Biochemist: How does a binder grip a helical surface where greasy side chains lie among polar and charged ones? The target is a DUF5133 domain-containing protein from an unclassified Streptomyces.

Its sequence is: MLHPTPGDLRAALSCYADAVIEDERHSTPDTVRRREDTAYTLCVMTGVNEVRQALHTADTLLRTGAPKVTTLPKGGRRSAPTRPKRTDTAAV

The starting minibinder is: SFEERLSRTISPESREILRRAIREVKRLMREGKFKEAMKAAVIAGNRLKELNPLAAPLHNEASADYAIFITTGDEERLARELEELVAQFERILA

A model of the two together, with the target as the first chain:
Amino acid sequence: MLHPTPGDLRAALSCYADAVIEDERHSTPDTVRRREDTAYTLCVMTGVNEVRQALHTADTLLRTGAPKVTTLPKGGRRSAPTRPKRTDTAAV
Amino acid sequence: SFEERLSRTISPESREILRRAIREVKRLMREGKFKEAMKAAVIAGNRLKELNPLAAPLHNEASADYAIFITTGDEERLARELEELVAQFERILA
């Protein structure tokens, strides 16, 4: 299970919020797909199957100190390879 | 810090967006319309980011808080987060 950084979580949450706002403002097949894609990204990042659970998990991680304690994002030696960084990078 | 770098590089247009956003958000908060206030902050953050990429954290923070609120419905928490965002906007203008 990958542990996304707080920055990655906030970026994914931001994309989802934008997609929801656009889809609610003027729903089209494209905005529906964007909302679904961003929800899927959150589910993958948090390891759950449903966006509501993903949002709760992300909230928990951001509130309770899922901080950058383990690593800085992609910086420095001590950050990237707590496990083979290849898996994090490969998860593009 | 990103706030200091943004404050030193911020354009007059971006300053006006911040001033209007602060006014609008505070008005909506006084009316108890916290969801609408955060949505206004998200929209302002997006415009600021379009003008200056250094402003991206403002948009990211507001939109993340909005996304979480959609699920929790916790208006007291949202109000506290809005107060912090407004203070942040005010610091950048100072």
């Amino acid at each position: 299970m990958l542990h996304p950084t707080p920055g990655d979580l906030r970026a994914a949450l931001s994309c989802y919020a934008d997609a929801v706002i656009e889809d609610e403002r003027h729903s089209t097949p494209d905005t529906v797909r964007r909302r679904e894609d961003t929800a899927y990204t959150l589910c993958v990042m948090t390891g759950v199957n449903e966006v509501r659970q993903a949002l709760h998990t992300a909230d928990t991680l951001l509130r309770t100190g899922a901080p950058k304690v383990t690593t800085l994002p992609k910086g420095g030696r001590r950050s990237a390879p707590t496990r083979p960084k290849r898996t994090d990078t490969a998860a593009v | 810090s990103f706030e200091e770098r943004l404050s030193r590089t911020i354009s007059p247009e971006s300053r006006e967006i911040l001033r209007r956003a602060i006014r609008e958000v505070k008005r909506l908060m006084r009316e108890g319309k916290f969801k609408e206030a955060m949505k206004a902050a998200v929209i302002a953050g997006n415009r600021l980011k379009e003008l200056n990429p250094l402003a991206a954290p403002l948009h990211n923070e507001a939109s993340a808080d909005y996304a979480i609120f959609i699920t929790t419905g916790d208006e007291e928490r949202l109000a506290r987060e809005l107060e912090e965002l407004v203070a942040q906007f005010e610091r950048i203008l100072a």

Structural biologist: It has to cover the target's Leu13, Val20, Ile21 and Leu55 while accommodating Ser14, Asp18 and Asp59 nearby. All structures and binding effects here are computed, with no experimental test.

Biochemist: What happens when binder Tyr66 goes to Val?

Structural biologist: Tyr66, on helix 4, rests against target Ile21. Predicted binding is far weaker with valine, and no reliable pose emerges. The shorter side chain probably cannot replace the ring's packing.

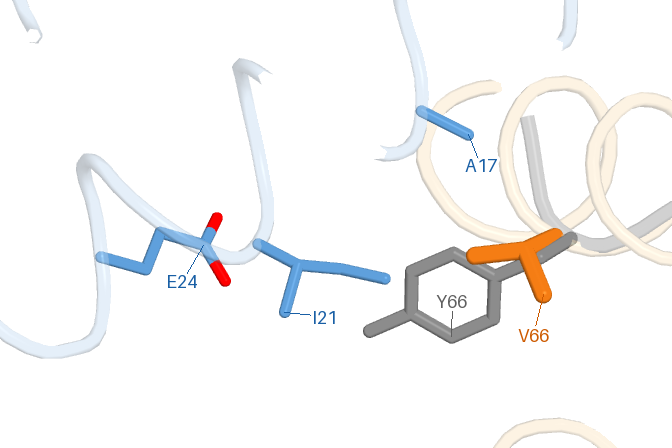
Binder Tyr66 to Val, with the old side chain gray, the new one orange, and target Ala17, Ile21 and Glu24 blue. In every panel, a dashed line is a polar contact in that particular model; only those that persist from model to model count as bonds in the text.

Biochemist: And binder Ser63 to Tyr?

Structural biologist: This helix 4 serine touches target Ser14 and hydrogen-bonds to it. The mutation is predicted to impair binding severely. The binder's placement becomes uncertain, perhaps because a ring cannot fit so close to the target helix.

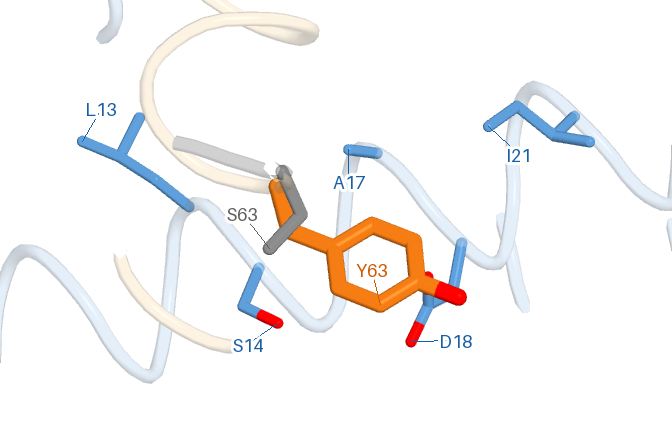
Binder Ser63 to Tyr, overlaid on the earlier pose, near target Ser14, Ala17 and Asp18.

Biochemist: What about binder Arg77 to Phe?

Structural biologist: From helix 5, Arg77 forms a salt bridge with target Asp59, though it also lies near the positive target Arg63. Predicted binding is weaker, with no dependable pose. The bridge may be worth more than any relief from repulsion.

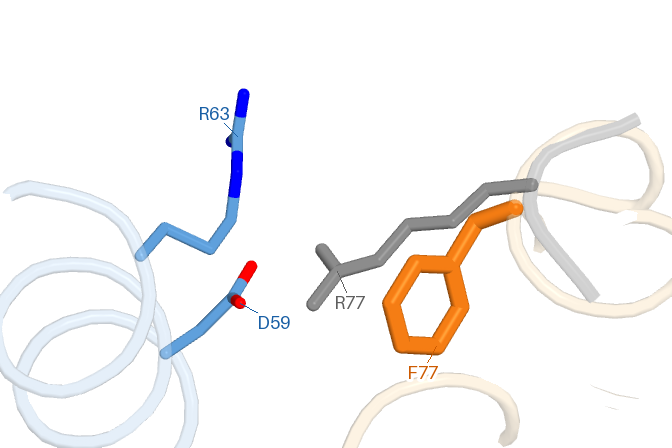
Binder Arg77 to Phe, overlaid on the earlier pose, near target Asp59 and Arg63.

Biochemist: How does binder Ile70 to Leu fare?

Structural biologist: Ile70, on helix 4, meets target Val20. Predicted binding is far stronger, and this variant replaces the start as the working design. Leucine still meets Val20, while binder Asn60's hydrogen bond to target Ser14 now involves backbone. Different branching may seat the helix better in this sequence, but the contacts hardly explain so large a gain.

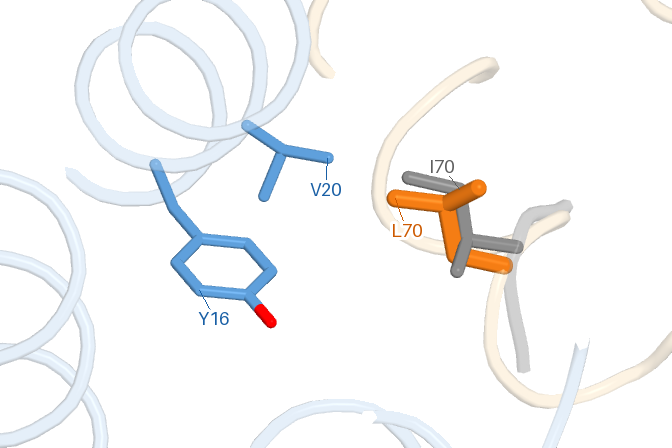
Binder Ile70 to Leu beside target Tyr16 and Val20.

Biochemist: And its neighbor, Thr71 to Ala?

Structural biologist: Binder Thr71 lies against target Leu55. Alanine is predicted to improve binding and joins the working design. It keeps that contact, touches target His56 and makes backbone hydrogen bonds to target Arg52 and His56, possibly reflecting a closer approach in this background.

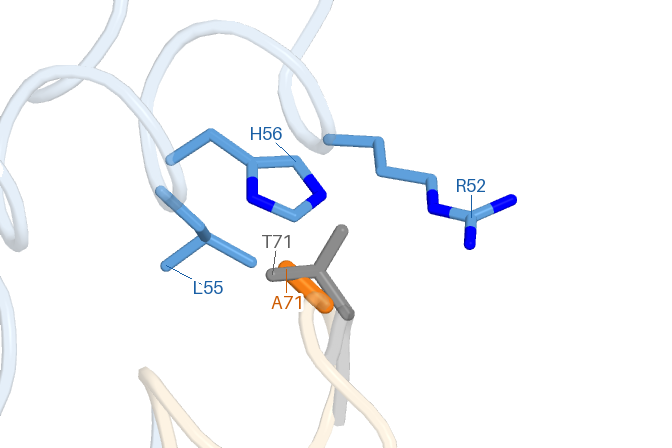
Binder Thr71 to Ala with target Arg52, Leu55 and His56.

Biochemist: What does binder Glu61 to Asp do?

Structural biologist: Although on helix 4, Glu61 has no lasting contact with the target. Predicted binding is about the same, so glutamate stays. Aspartate keeps the charge and likewise finds no steady partner.

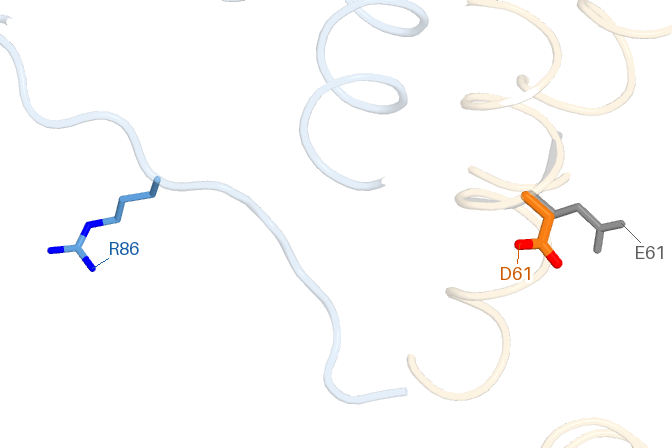
Binder Glu61 to Asp, shown with target Arg86.

Biochemist: Suppose the binder takes Lys39 to Ile together with Leu70 to Val?

Structural biologist: Lys39, on helix 3, touches target Ile21, and Leu70 covers target Val20. The pair is predicted to impair binding greatly. Ile39 retains its contact, but Val70 only grazes target Tyr16, and binder Ala71 loses its bond to target Arg52 and its packing against His56. Valine may be too short, though the trial cannot separate the two mutations.

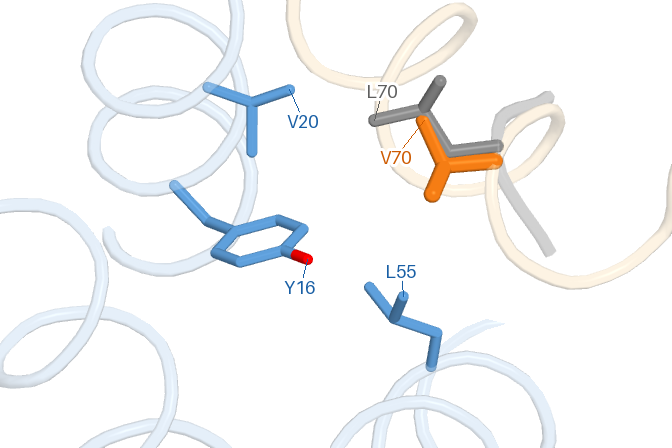
Binder Leu70 to Val with target Tyr16, Val20 and Leu55.

Biochemist: How does Ser63 to Tyr behave in the current working design?

Structural biologist: Binder Ser63 still sits against target Ser14, hydrogen-bonded to it. Again, predicted binding is much weaker and the pose is unresolved. The mutations at binder positions 70 and 71 apparently make no room for the ring.

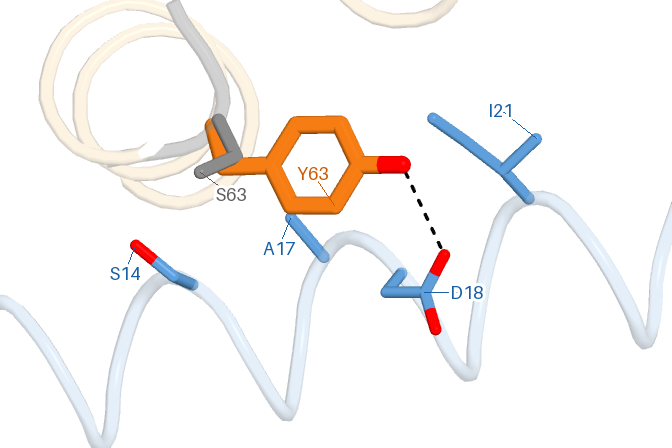
Binder Ser63 to Tyr near target Ser14, Ala17, Asp18 and Ile21.

Biochemist: And binder Ser63 to Gly, combined with Phe89 to Trp?

Structural biologist: The serine has those same contacts, while Phe89, on helix 5, has no steady target partner. Together the mutations are predicted to improve binding, and both enter the working design. Gly63 lightly brushes target Leu13, Ser14 and Ala17, and Trp89 stays off the interface. Binder His59 gains packing against target Ser14, and binder Asn60 against target Arg10 and Ala11, although the backbone hydrogen bonds to target Ser14 and His56 go. Removing a side chain may let the helices nestle together, but neither mutation can take sole credit.

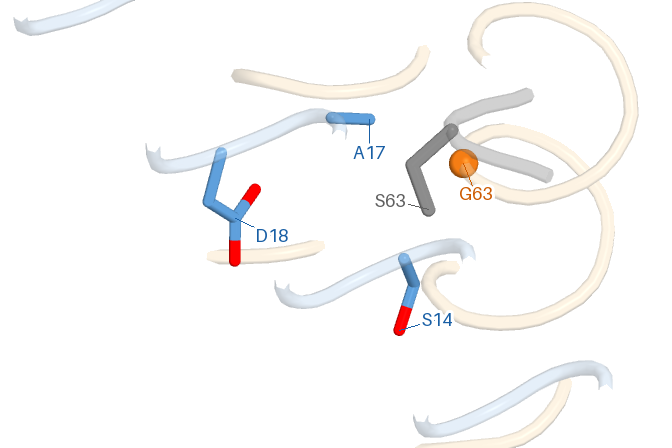
Binder Ser63 to Gly facing target Ser14, Ala17 and Asp18.

Biochemist: What comes of binder Ala71 to Leu?

Structural biologist: Alanine touches target Leu55 and His56, with a backbone hydrogen bond to Arg52. Predicted binding barely moves, so alanine remains. Leucine lies against all three without that bond, perhaps trading it evenly for extra packing.

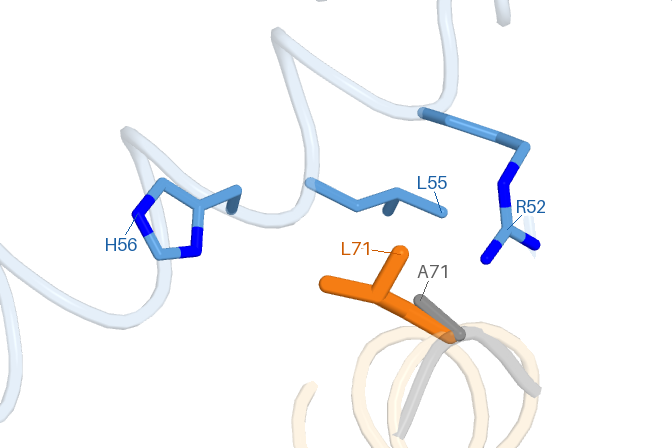
Binder Ala71 to Leu near target Arg52, Leu55 and His56, with the old binder overlaid on the new pose.

Biochemist: And binder His59 to Lys?

Structural biologist: His59, on helix 4, contacts target Ser14 and Asp18, hydrogen-bonding to the latter. Predicted binding is essentially unchanged, and histidine is kept. Lysine forms a salt bridge with Asp18 and hydrogen bonds with Ser14, and binder Asn46 also bonds to Asp18. However, binder Ile43 leaves target Ile21 and binder Asn60 loses its bond to Ser14, so gains and losses plausibly cancel.

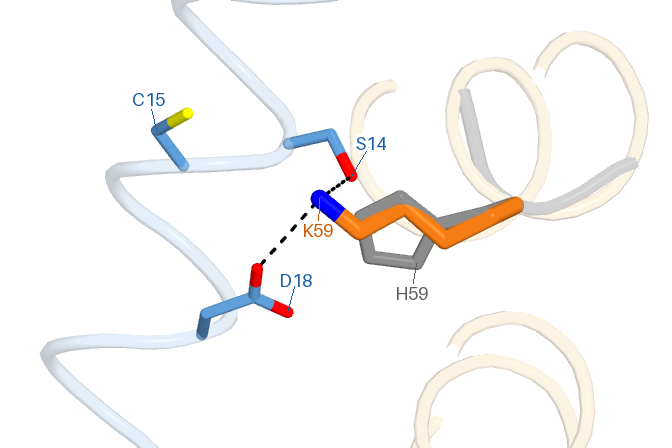
Binder His59 to Lys near target Ser14, Cys15 and Asp18, with the old binder overlaid on the new pose.

Biochemist: What about binder Val42 to Trp?

Structural biologist: Val42 reaches from helix 3 to target Ile21. This mutation is predicted to impair binding. Tryptophan touches target Ile21 and Asp18 and hydrogen-bonds to the acid, but the binder shifts. Its Ile43 leaves Ile21, its His59 leaves target Ser14, and its Asn60 swaps a hydrogen bond to Ser14 for simple contact. The bulky ring seems to displace its neighbors.

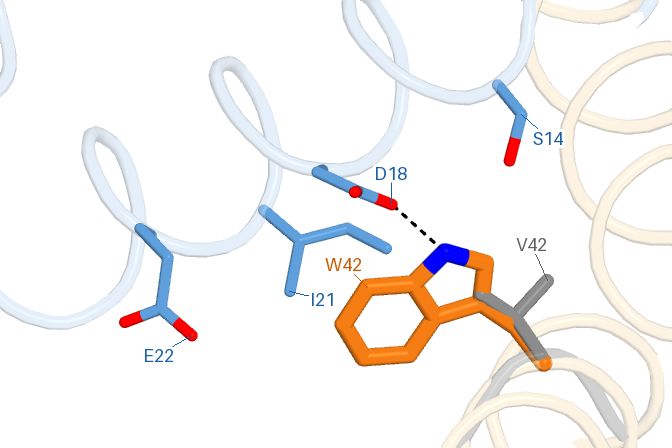
Binder Val42 to Trp near target Asp18 and Ile21, with the old binder overlaid on the new pose.

Biochemist: What if binder Leu70 goes back to Ile?

Structural biologist: Leucine rests on target Val20. Predicted binding is about level this time, and leucine stays. Isoleucine reaches Val20 too. Leucine's earlier advantage apparently depends on the surrounding sequence, in a way the contacts do not explain.

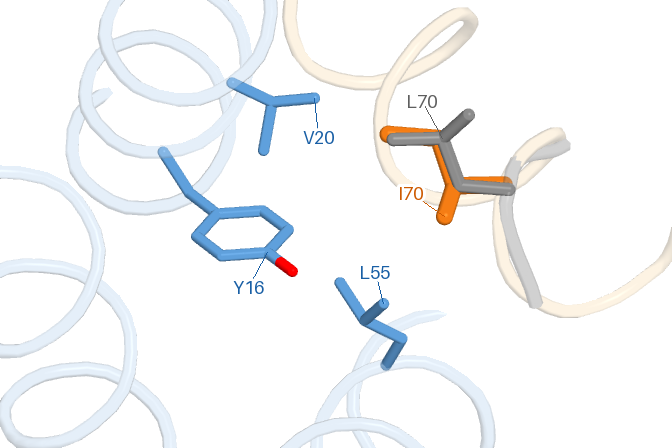
Binder Leu70 to Ile beside target Tyr16, Val20 and Leu55.

Biochemist: And binder Phe2 to Val with Asn60 to Glu?

Structural biologist: Phe2, on helix 1, makes no stable target contact. Asn60, on helix 4, touches target Arg10 and Ala11 and hydrogen-bonds to Ser14. The pair leaves predicted binding much as it is and is not adopted. Val2 has no partner either, while Glu60 keeps the packing without the bond, suggesting that bond is dispensable.

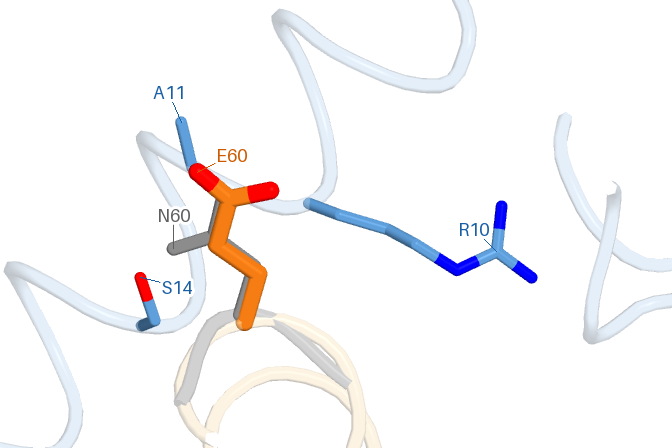
Binder Asn60 to Glu with target Arg10, Ala11 and Ser14.

Biochemist: How does binder Ala71 to Thr compare?

Structural biologist: Alanine still engages target Arg52, Leu55 and His56. Predicted binding is similar, so the working design stands. Threonine touches only Leu55, which suggests that alanine's extra contacts matter little in this background.

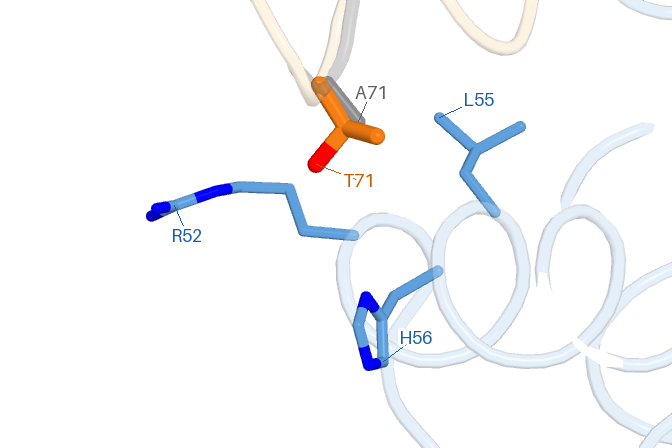
Binder Ala71 to Thr near target Arg52, Leu55 and His56, with the old binder overlaid on the new pose.

Biochemist: And binder Phe2 to Leu with Ala64 to Glu?

Structural biologist: Phe2 is outside the interface, whereas Ala64, on helix 4, sits against target Arg10 and Leu13. Predicted binding is weaker. Leu2 remains unengaged. Glu64 keeps alanine's contacts, reaches target Leu62 and forms a salt bridge with Arg10, but the pose moves and binder Asn60 leaves target Arg10 and Ala11. Crowding by glutamate is a likely cause, though its effect is not isolated.

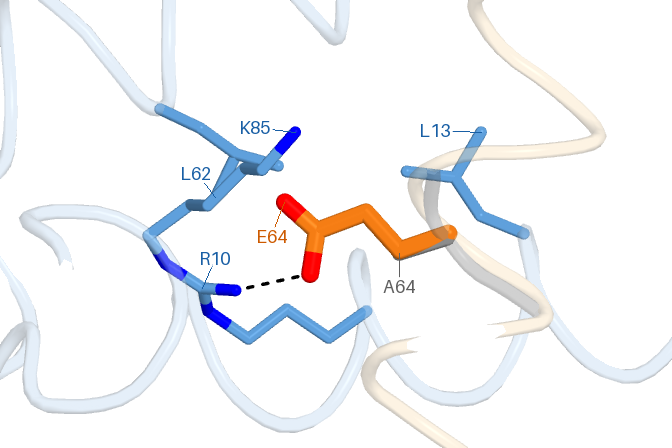
Binder Ala64 to Glu near target Arg10, Leu13 and Leu62, with the old binder overlaid on the new pose.

Biochemist: Which design ranks highest overall?

Structural biologist: The one carrying Ser63 to Gly, Ile70 to Leu, Thr71 to Ala and Phe89 to Trp. Its interface is modeled with confidence, and predicted binding is far stronger than at the start.

Its sequence is: SFEERLSRTISPESREILRRAIREVKRLMREGKFKEAMKAAVIAGNRLKELNPLAAPLHNEAGADYAIFLATGDEERLARELEELVAQWERILA

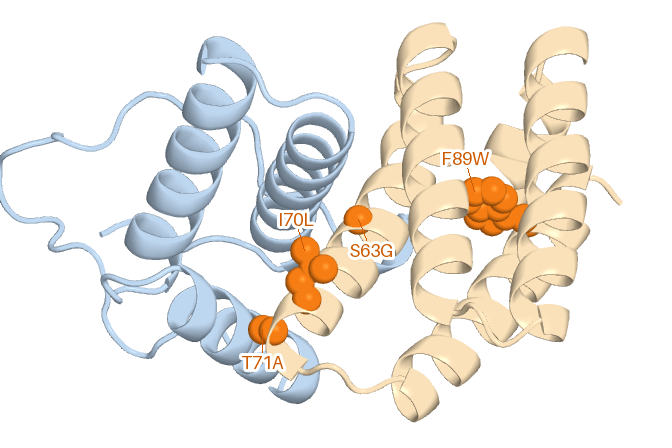
The whole final complex, with the target pale blue, the binder pale orange and side chains that differ from the start as orange spheres.

Biochemist: So what does this target want from a binder?

Structural biologist: The predictions favor a closely seated helix 4, supported by helix 3 at target Ile21. On the binder, that means Tyr66 over target Ala17 and Ile21, Ala67 and Ile68 against target Leu13, and leucine, or in some backgrounds isoleucine, at 70 against target Val20. They also favor small residues at binder positions 63 and 64, histidine or lysine at 59 facing target Asp18, and Arg77 paired with target Asp59. Binder positions 60 and 71 appear more forgiving. They argue against bulk at binder positions 42 and 63, a short side chain at 66 and losing the charge at 77, and more tentatively against valine at 70 or glutamate at 64.